Substitutions in an antibody Fv against an XRE family transcriptional regulator

The target was a helix-turn-helix domain XRE family transcriptional regulator, with this sequence: MGMSLKVTCIDTITHNMKGGDKMHRIEMQQARKSLGKSQRVMSIELELSESYIRQIEYGVKEPGGKTMLKISKYLGVPAEILFKDLLS

The starting Fv, numbered sequentially along each chain, was: VH: QVQLVQSGAEMKKPGSSVKVSCKASGGSFNRILIDWVRQAPGQGLEWMGGIDLNDGNTKYAEKFQGRLTITADRATNTAYMELSSLRFEDTAIYYCARTFPLGIGTYVIFYWGQGTLVTVSS VL: DIVMTQSPLSLPVTPGEPASISCRSNQSLLHSNGKNNLNWYLQRPGQSPQVLIYFASSRYPGVPDRFSGSGSGTDFTLKISRVEAEDVGVYYCMQSLEFPFTFGPGTKVDIK

Co-folded model of the target and the binder:
């Protein structure tokens, strides 16, 4: 049954990633890359978990207003650009 | 709300210099990038150069290198451009623009100042 | 320098009708991140330019969905599905792939 658990995890990840291209926050990803920051380094500097930063960037999580503003300040990009799917 | 407010119109003689300011306000951001773009009467837009307010790094279009100096005051979030050895052809509206890096080597202008008319005449 | 051209340079329109503006570059604007560094701006009479489209097809927040951008590489198009009186002005494409950043010559959109 270990193979079944791996398939289930893969299917969940694949399902989120297949939908994630439409929900993927490309502006957030690209702004982070322009600073030369990994998701890990960004998470440490913002005092948030790396998994949370990754899930936000992939469009899986919808951060609250305080977190959106922290990310906006950190990346130097307006929140309405980074979070177009939530703030437009 | 991000805003860019420029200094007022200037009347200059050929051979002189002009310094235009651009104050960025609104929002709290760790990085501010300002570009300068000009528009001669009845003409299109021409990128001149830009500055990162945080580290003072500048870029210049080759056409303006030697005559254009872009500086900044991070404490007041203000960029300056100074164009020297003015000619009649430098008569234009000078815009500052707030630029955002959205990828390595990828930039987008999202906000423009109101423009500053510089008139060069004898 | 990357040379940008636009066609047409003057575009008289009837309100309610579609409009289409072409922009071309002499080099590909496709960045290694998979995005085209091509932006569209509208300058209404007497006003500063304002952003409409970035990454060739991404609308800036608040820009009406009657504006759409398309294209890749060297050929790009801005479309207005139904022109309104407020859409009068000069439309500029701009490449921001490499310095110096360069603009197209502009397309003046006027009501017939």

Every structure and binding outcome described here came from computation, and none was measured.

The first design put P61I into VL, and predicted binding went down relative to the starting sequence. In CDR-L2, the proline had rested against E80 and I81 on a target helix. Isoleucine kept E80 but traded I81 for L87 and S88 at the target's C-terminus. Elsewhere, a backbone hydrogen bond between VH N30 and target K73 disappeared. In this sequence, the longer reach apparently did not pay for what was lost.

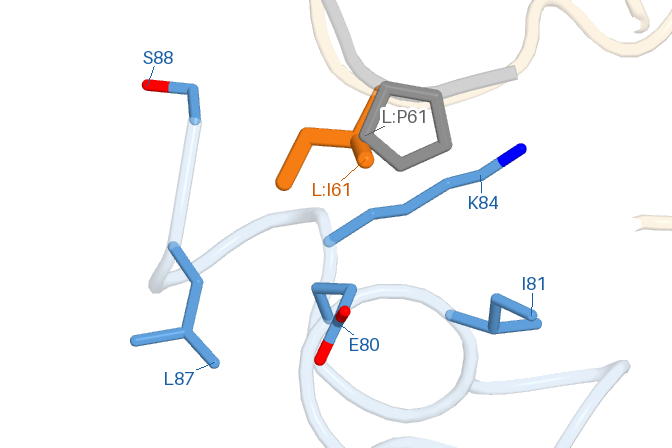
VL P61I beside target E80, I81, K84, L87 and S88, with the old side chain in gray, the new one in orange and target residues in blue. Dashes in these pictures mark polar contacts in a single prediction; only those that persist from model to model count as bonds in the text.

With VH F29S, predicted binding seemed weaker than for the parent sequence, meaning the best design so far. The CDR-H1 phenylalanine had lain across G76, V77 and P78, a nonpolar loop on the target that suits a flat aromatic ring. Small, polar serine made no lasting contact, and the backbone bond from neighboring VH N30 to target K73 was lost too.

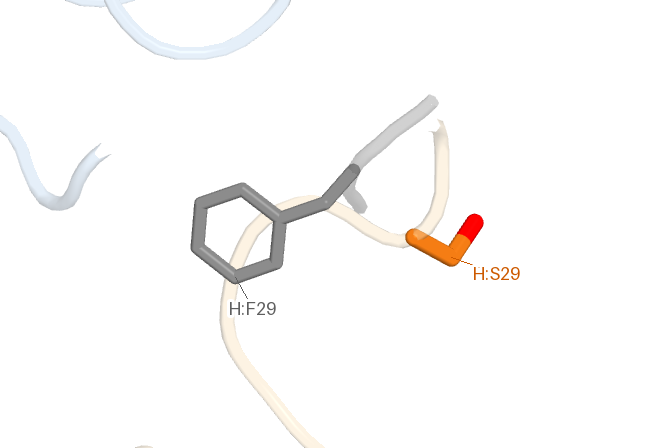
VH F29S, with the old binder overlaid on the new pose and no target residue near enough to draw.

VH F29L left the modelled hold on the target much looser than the parent's. Leucine is hydrophobic, yet it also failed to settle against the target's G76–P78 loop, and the VH N30 bond to K73 again went missing. Hydrophobicity alone was evidently no replacement for the ring. The contacts did not show why leucine fared worse than serine.

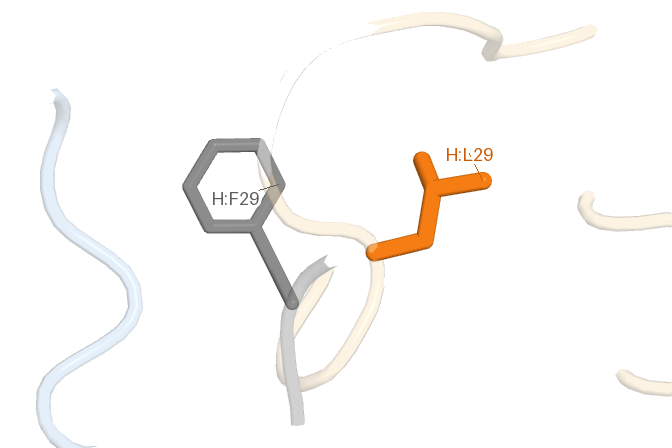
VH F29L, with the old binder superposed on the new pose and no target residue within drawing range.

The effect of VH F100M was strongly unfavorable for predicted binding. This CDR-H3 phenylalanine had also covered target G76, V77 and P78, and with methionine the complex could not be placed with confidence. A flexible chain may be a poor stand-in for a rigid ring here, though there were no reliable new contacts to check that against.

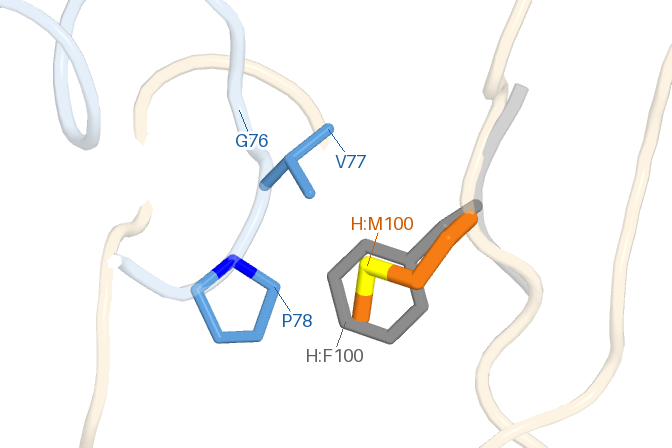
VH F100M, overlaid on the earlier design's pose, with target G76, V77 and P78.

Against the parent sequence, VH G103Q likely lost on binding by a wide margin. The CDR-H3 glycine had formed a backbone-to-backbone hydrogen bond with Q30 on a target helix, whereas glutamine only grazed Q30 and S34. Glycine permits close approaches and unusual backbone angles, and adding a side chain plausibly took that freedom away.

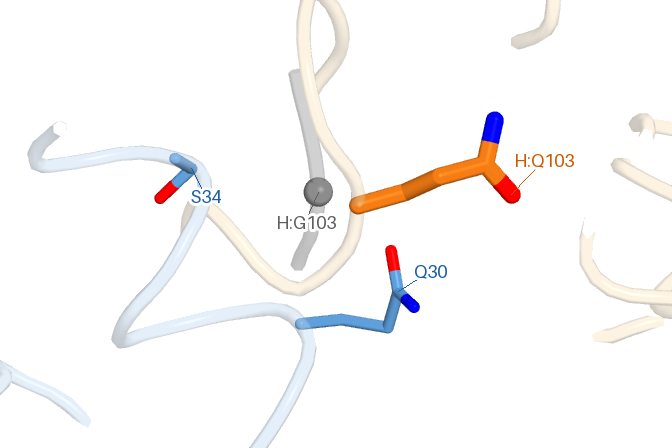
VH G103Q next to target Q30 and S34.

Predicted binding after VL Y54F was far worse than that of the parent. This framework tyrosine had leaned on target E27 and hydrogen-bonded to both E27 and K84. Phenylalanine, lacking the hydroxyl, touched I81 instead. The hydrogen bonds from VH P101 to target S34 and from VH G103 to target Q30 also vanished, as did the packing of VL N33 against Q30. The hydroxyl thus appeared to help position a whole stretch of the interface.

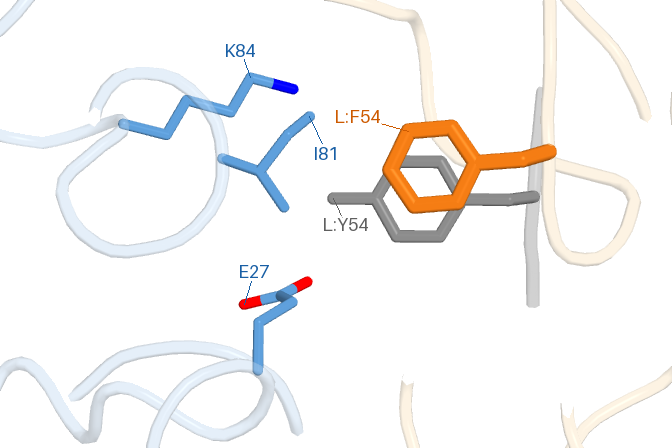
VL Y54F among target E27, I81 and K84.

VH N30E brought computed binding down from the parent's level. The CDR-H1 asparagine had both touched target K73 and bonded to its backbone. Glutamate might seem a natural partner for a lysine, but it formed no salt bridge. It kept only the packing, so the missing backbone bond may account for the drop.

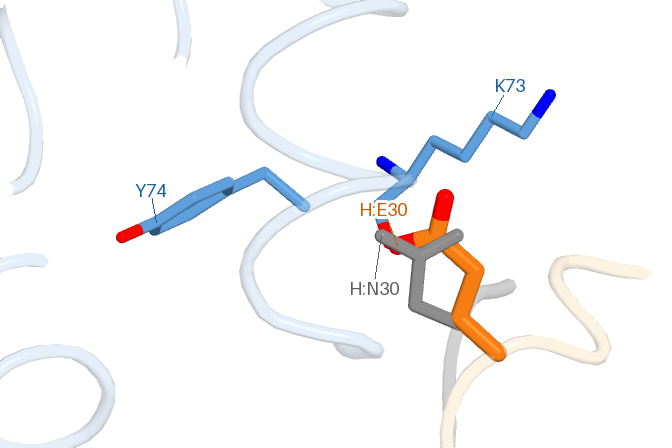
VH N30E alongside target K73 and Y74.

The VH I104N design seemed far weaker than the parent in predicted binding. The CDR-H3 isoleucine had only brushed target K33 and S34, yet asparagine left the complex without a trustworthy pose. Such light contact did not explain so large a loss. The side chain may have mattered more for the shape of its own loop.

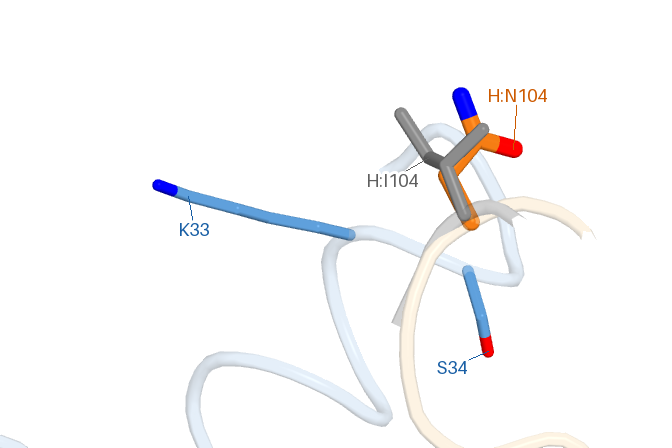
VH I104N near target K33 and S34.

VL S96N tightened the predicted hold on the target, and this design became the parent sequence. Neither serine nor asparagine at this CDR-L3 position made steady contact with the target. VH F100 even lost its contact with target G76, and VH P101 its hydrogen bond to S34. The contacts therefore did not explain the gain, which may have come indirectly through the arrangement of the binder's loops.

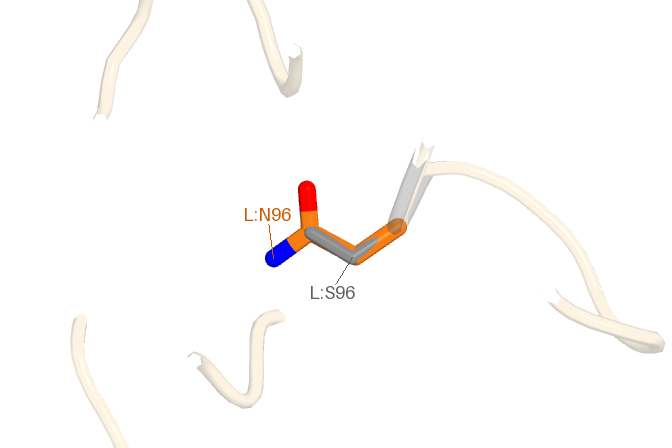
VL S96N, with the old binder overlaid on the new pose and no target residue close enough to show.

On this new parent, VH F29A was about neutral for predicted binding and was not kept. Alanine gave up the ring's contacts with target G76, V77 and P78, and VH N30 let go of K73. Meanwhile, the backbone of VH G103 gained a hydrogen bond to target S34, which may have compensated. Since the parent had changed since the serine and leucine designs, the comparison was imperfect, but the ring was not always essential.

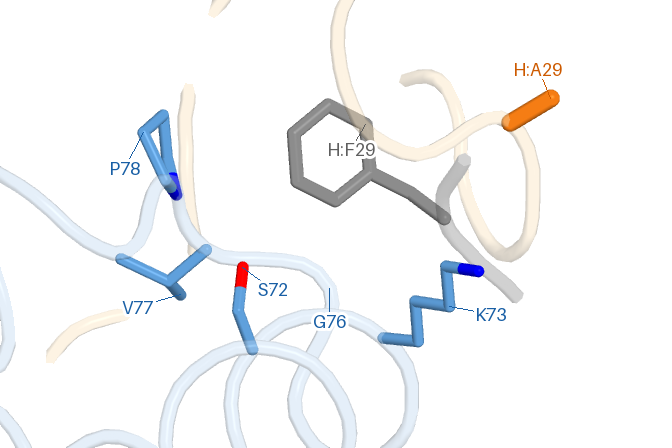
VH F29A with target S72, K73, G76, V77 and P78.

Tried again, now alongside VL N96, VL P61I likely won on binding and was carried forward. Where proline had touched target E80 and I81, isoleucine lay along E80, K84, L87 and S88. A branched hydrocarbon suits both the leucine and the aliphatic stems of the charged residues. The VH N30 bond to K73 was lost as before, but this time VH G103 gained a hydrogen bond to target S34 and VH Y111 gained one to E80. Those bonds and the added K84 contact may explain why the same substitution had opposite outcomes in two parents.

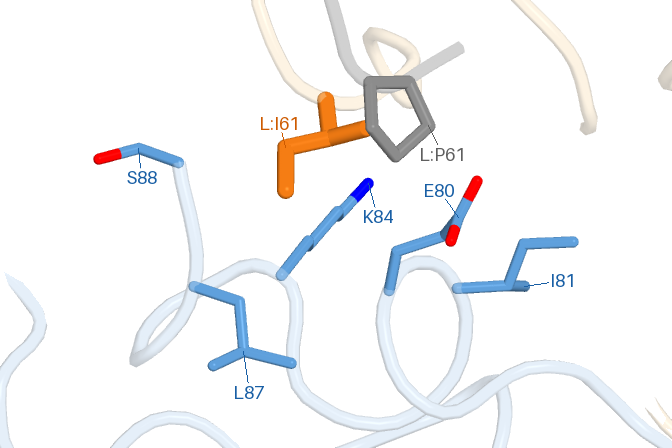
VL P61I in the VL N96 background, with target E80, I81, K84, L87 and S88.

Modelled binding after VH S28R was worse than that of the updated parent. The CDR-H1 serine had hardly reached target K73, while arginine brought a positive charge close to that lysine. Across the interface, VL I61 slipped off target K84 and L87. Repulsion that nudged the whole Fv was a plausible cause.

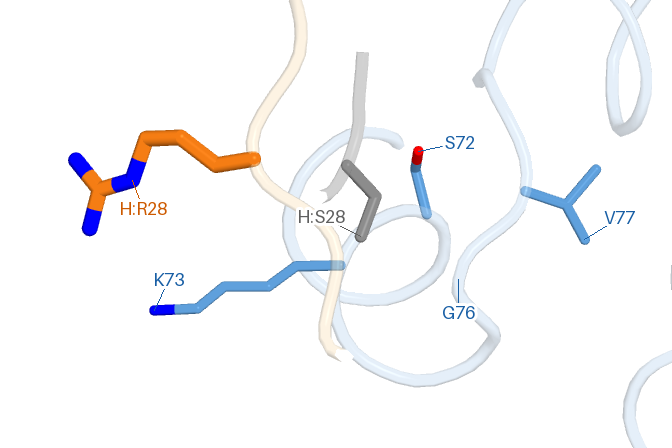
VH S28R with target S72, K73, G76 and V77.

With VH I104T, predicted binding stayed roughly flat, and the parent was retained. Threonine skimmed target K33 and S34 just as isoleucine had. Both residues branch at the beta carbon and asparagine does not, so shape may have counted for more than hydrophobicity, although asparagine was tested in an earlier parent.

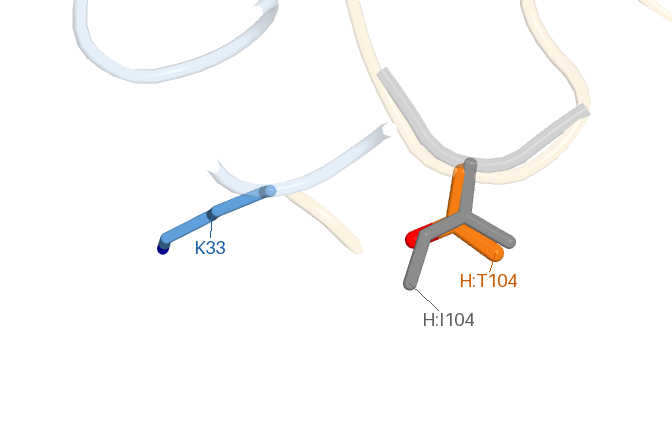
VH I104T beside target K33.

Binding for VH T99S was computed to be stronger than for the parent, and the substitution was kept. Neither residue, at the base of CDR-H3, touched the target consistently, so the contacts offered no explanation. Removing a methyl group just before VH F100 may have let the loop sit more comfortably.

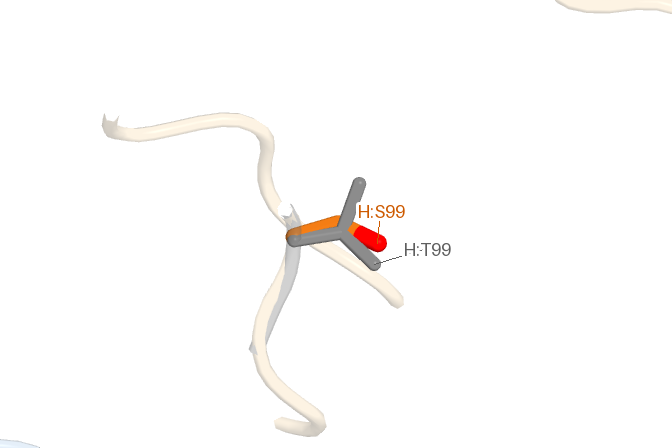
VH T99S, with no target residue near enough to draw.

VH S28K left the predicted hold about as it was and was not adopted. Like serine, lysine made only glancing contact with target K73, without the close approach of charges seen with arginine. A positive residue was therefore tolerable here, and the earlier penalty probably depended on where the charge landed.

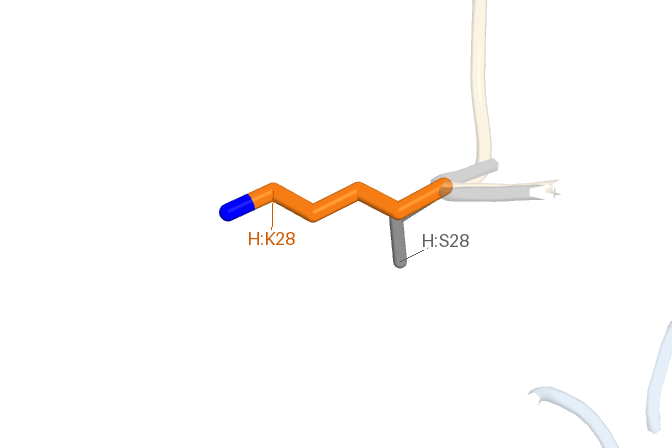
VH S28K, with no target residue within drawing range.

VH Y111R proved strongly unfavorable for modelled binding. The CDR-H3 tyrosine had hydrogen-bonded to target E80. Arginine could in principle pair with that glutamate, but it found no stable contact and the pose shifted. VH N30 regained its packing and backbone bond with target K73, and VH F100 picked up I81, while VH L102 lost A31 and V77 and VH F110 lost I81. The tyrosine seemed to help seat CDR-H3 in a way that an opposite charge could not.

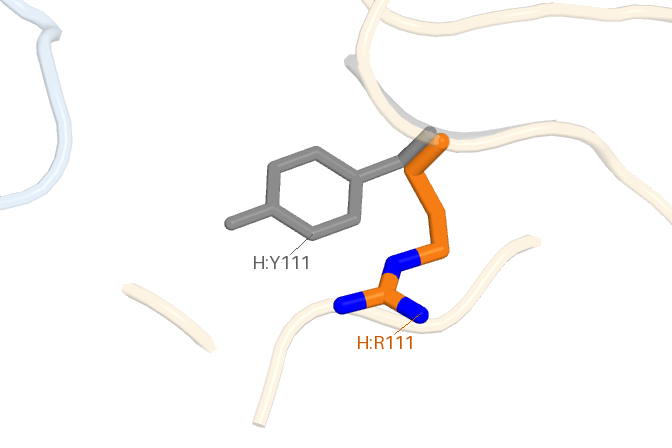
VH Y111R, with the old binder superposed on the new pose and no target residue close enough to show.

Against the parent, the reversion VL I61P likely lost heavily on binding. Proline returned to target E80 and I81, giving up K84, L87 and S88. The VH Y111 hydrogen bond to E80 went as well, along with the contacts of VH L102 with target A31 and VL F55 with target I26. In this background, isoleucine appeared to support contacts well beyond its own.

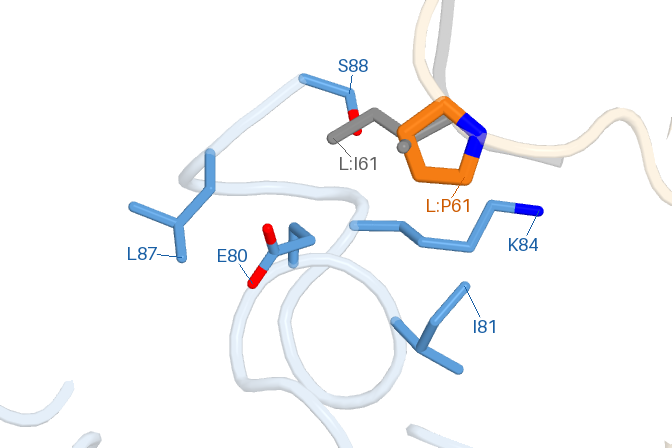
VL I61P with target E80, I81, K84, L87 and S88.

After VL I61N, predicted binding was worse than the parent's, though the fall was smaller than with proline. Asparagine still reached target E80, K84 and S88 but missed L87. A polar amide is a poor partner for leucine, which suggested that this hydrophobic contact supplied part of isoleucine's advantage.

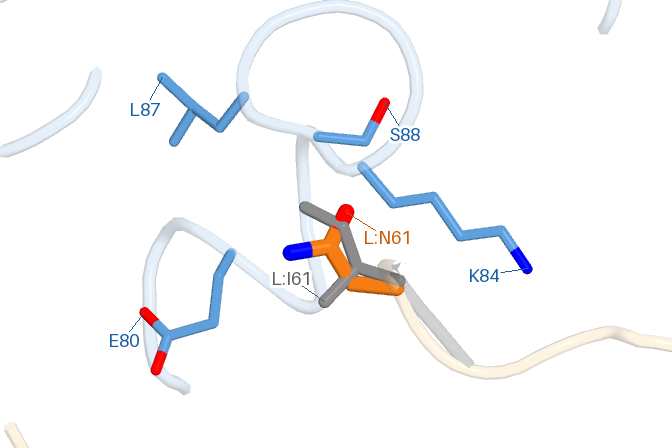
VL I61N, with the old binder overlaid on the new pose, beside target E80, K84, L87 and S88.

The best design overall carried VH T99S + VL P61I + VL S96N. It was predicted to bind far better than the starting Fv, with a confidently modelled interface, and its sequence was: VH: QVQLVQSGAEMKKPGSSVKVSCKASGGSFNRILIDWVRQAPGQGLEWMGGIDLNDGNTKYAEKFQGRLTITADRATNTAYMELSSLRFEDTAIYYCARSFPLGIGTYVIFYWGQGTLVTVSS VL: DIVMTQSPLSLPVTPGEPASISCRSNQSLLHSNGKNNLNWYLQRPGQSPQVLIYFASSRYIGVPDRFSGSGSGTDFTLKISRVEAEDVGVYYCMQNLEFPFTFGPGTKVDIK

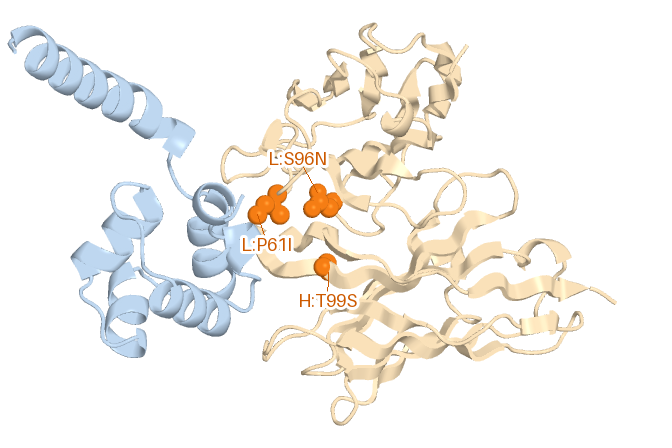
The whole final complex, with the target in pale blue, the binder in pale orange and the side chains that differ from the start as orange spheres.

For this target, the predictions favored aromatic cover over the G76–P78 loop, chiefly from VH F100 and less consistently from VH F29. On the helix carrying target E27, Q30 and S34, they favored glycine at VH 103, whose backbone bonded to Q30 and S34. Tyrosines served the charged patch, with VL Y54 linking target E27 and K84, and VH Y111 bonding to E80. VH L102, VH F110, VL N33, VL K35, VL F55 and VL R59 also contacted the target in the final model, but were never varied.

Toward the target's C-terminus, the predictions favored isoleucine at VL 61, reaching K84 and L87, but only once VL N96 was present. That asparagine and VH S99 each helped without steady target contact, while VH 104 accepted either of the beta-branched residues tried. The changes to avoid were removing the VL Y54 hydroxyl, adding a long side chain at VH 103, and placing methionine at VH 100, leucine or serine at VH 29, or asparagine at VH 104 or VL 61. Charge also called for caution: arginine at VH 28 approached a like charge, and neither glutamate at VH 30 nor arginine at VH 111 improved predicted binding despite an opposite charge nearby.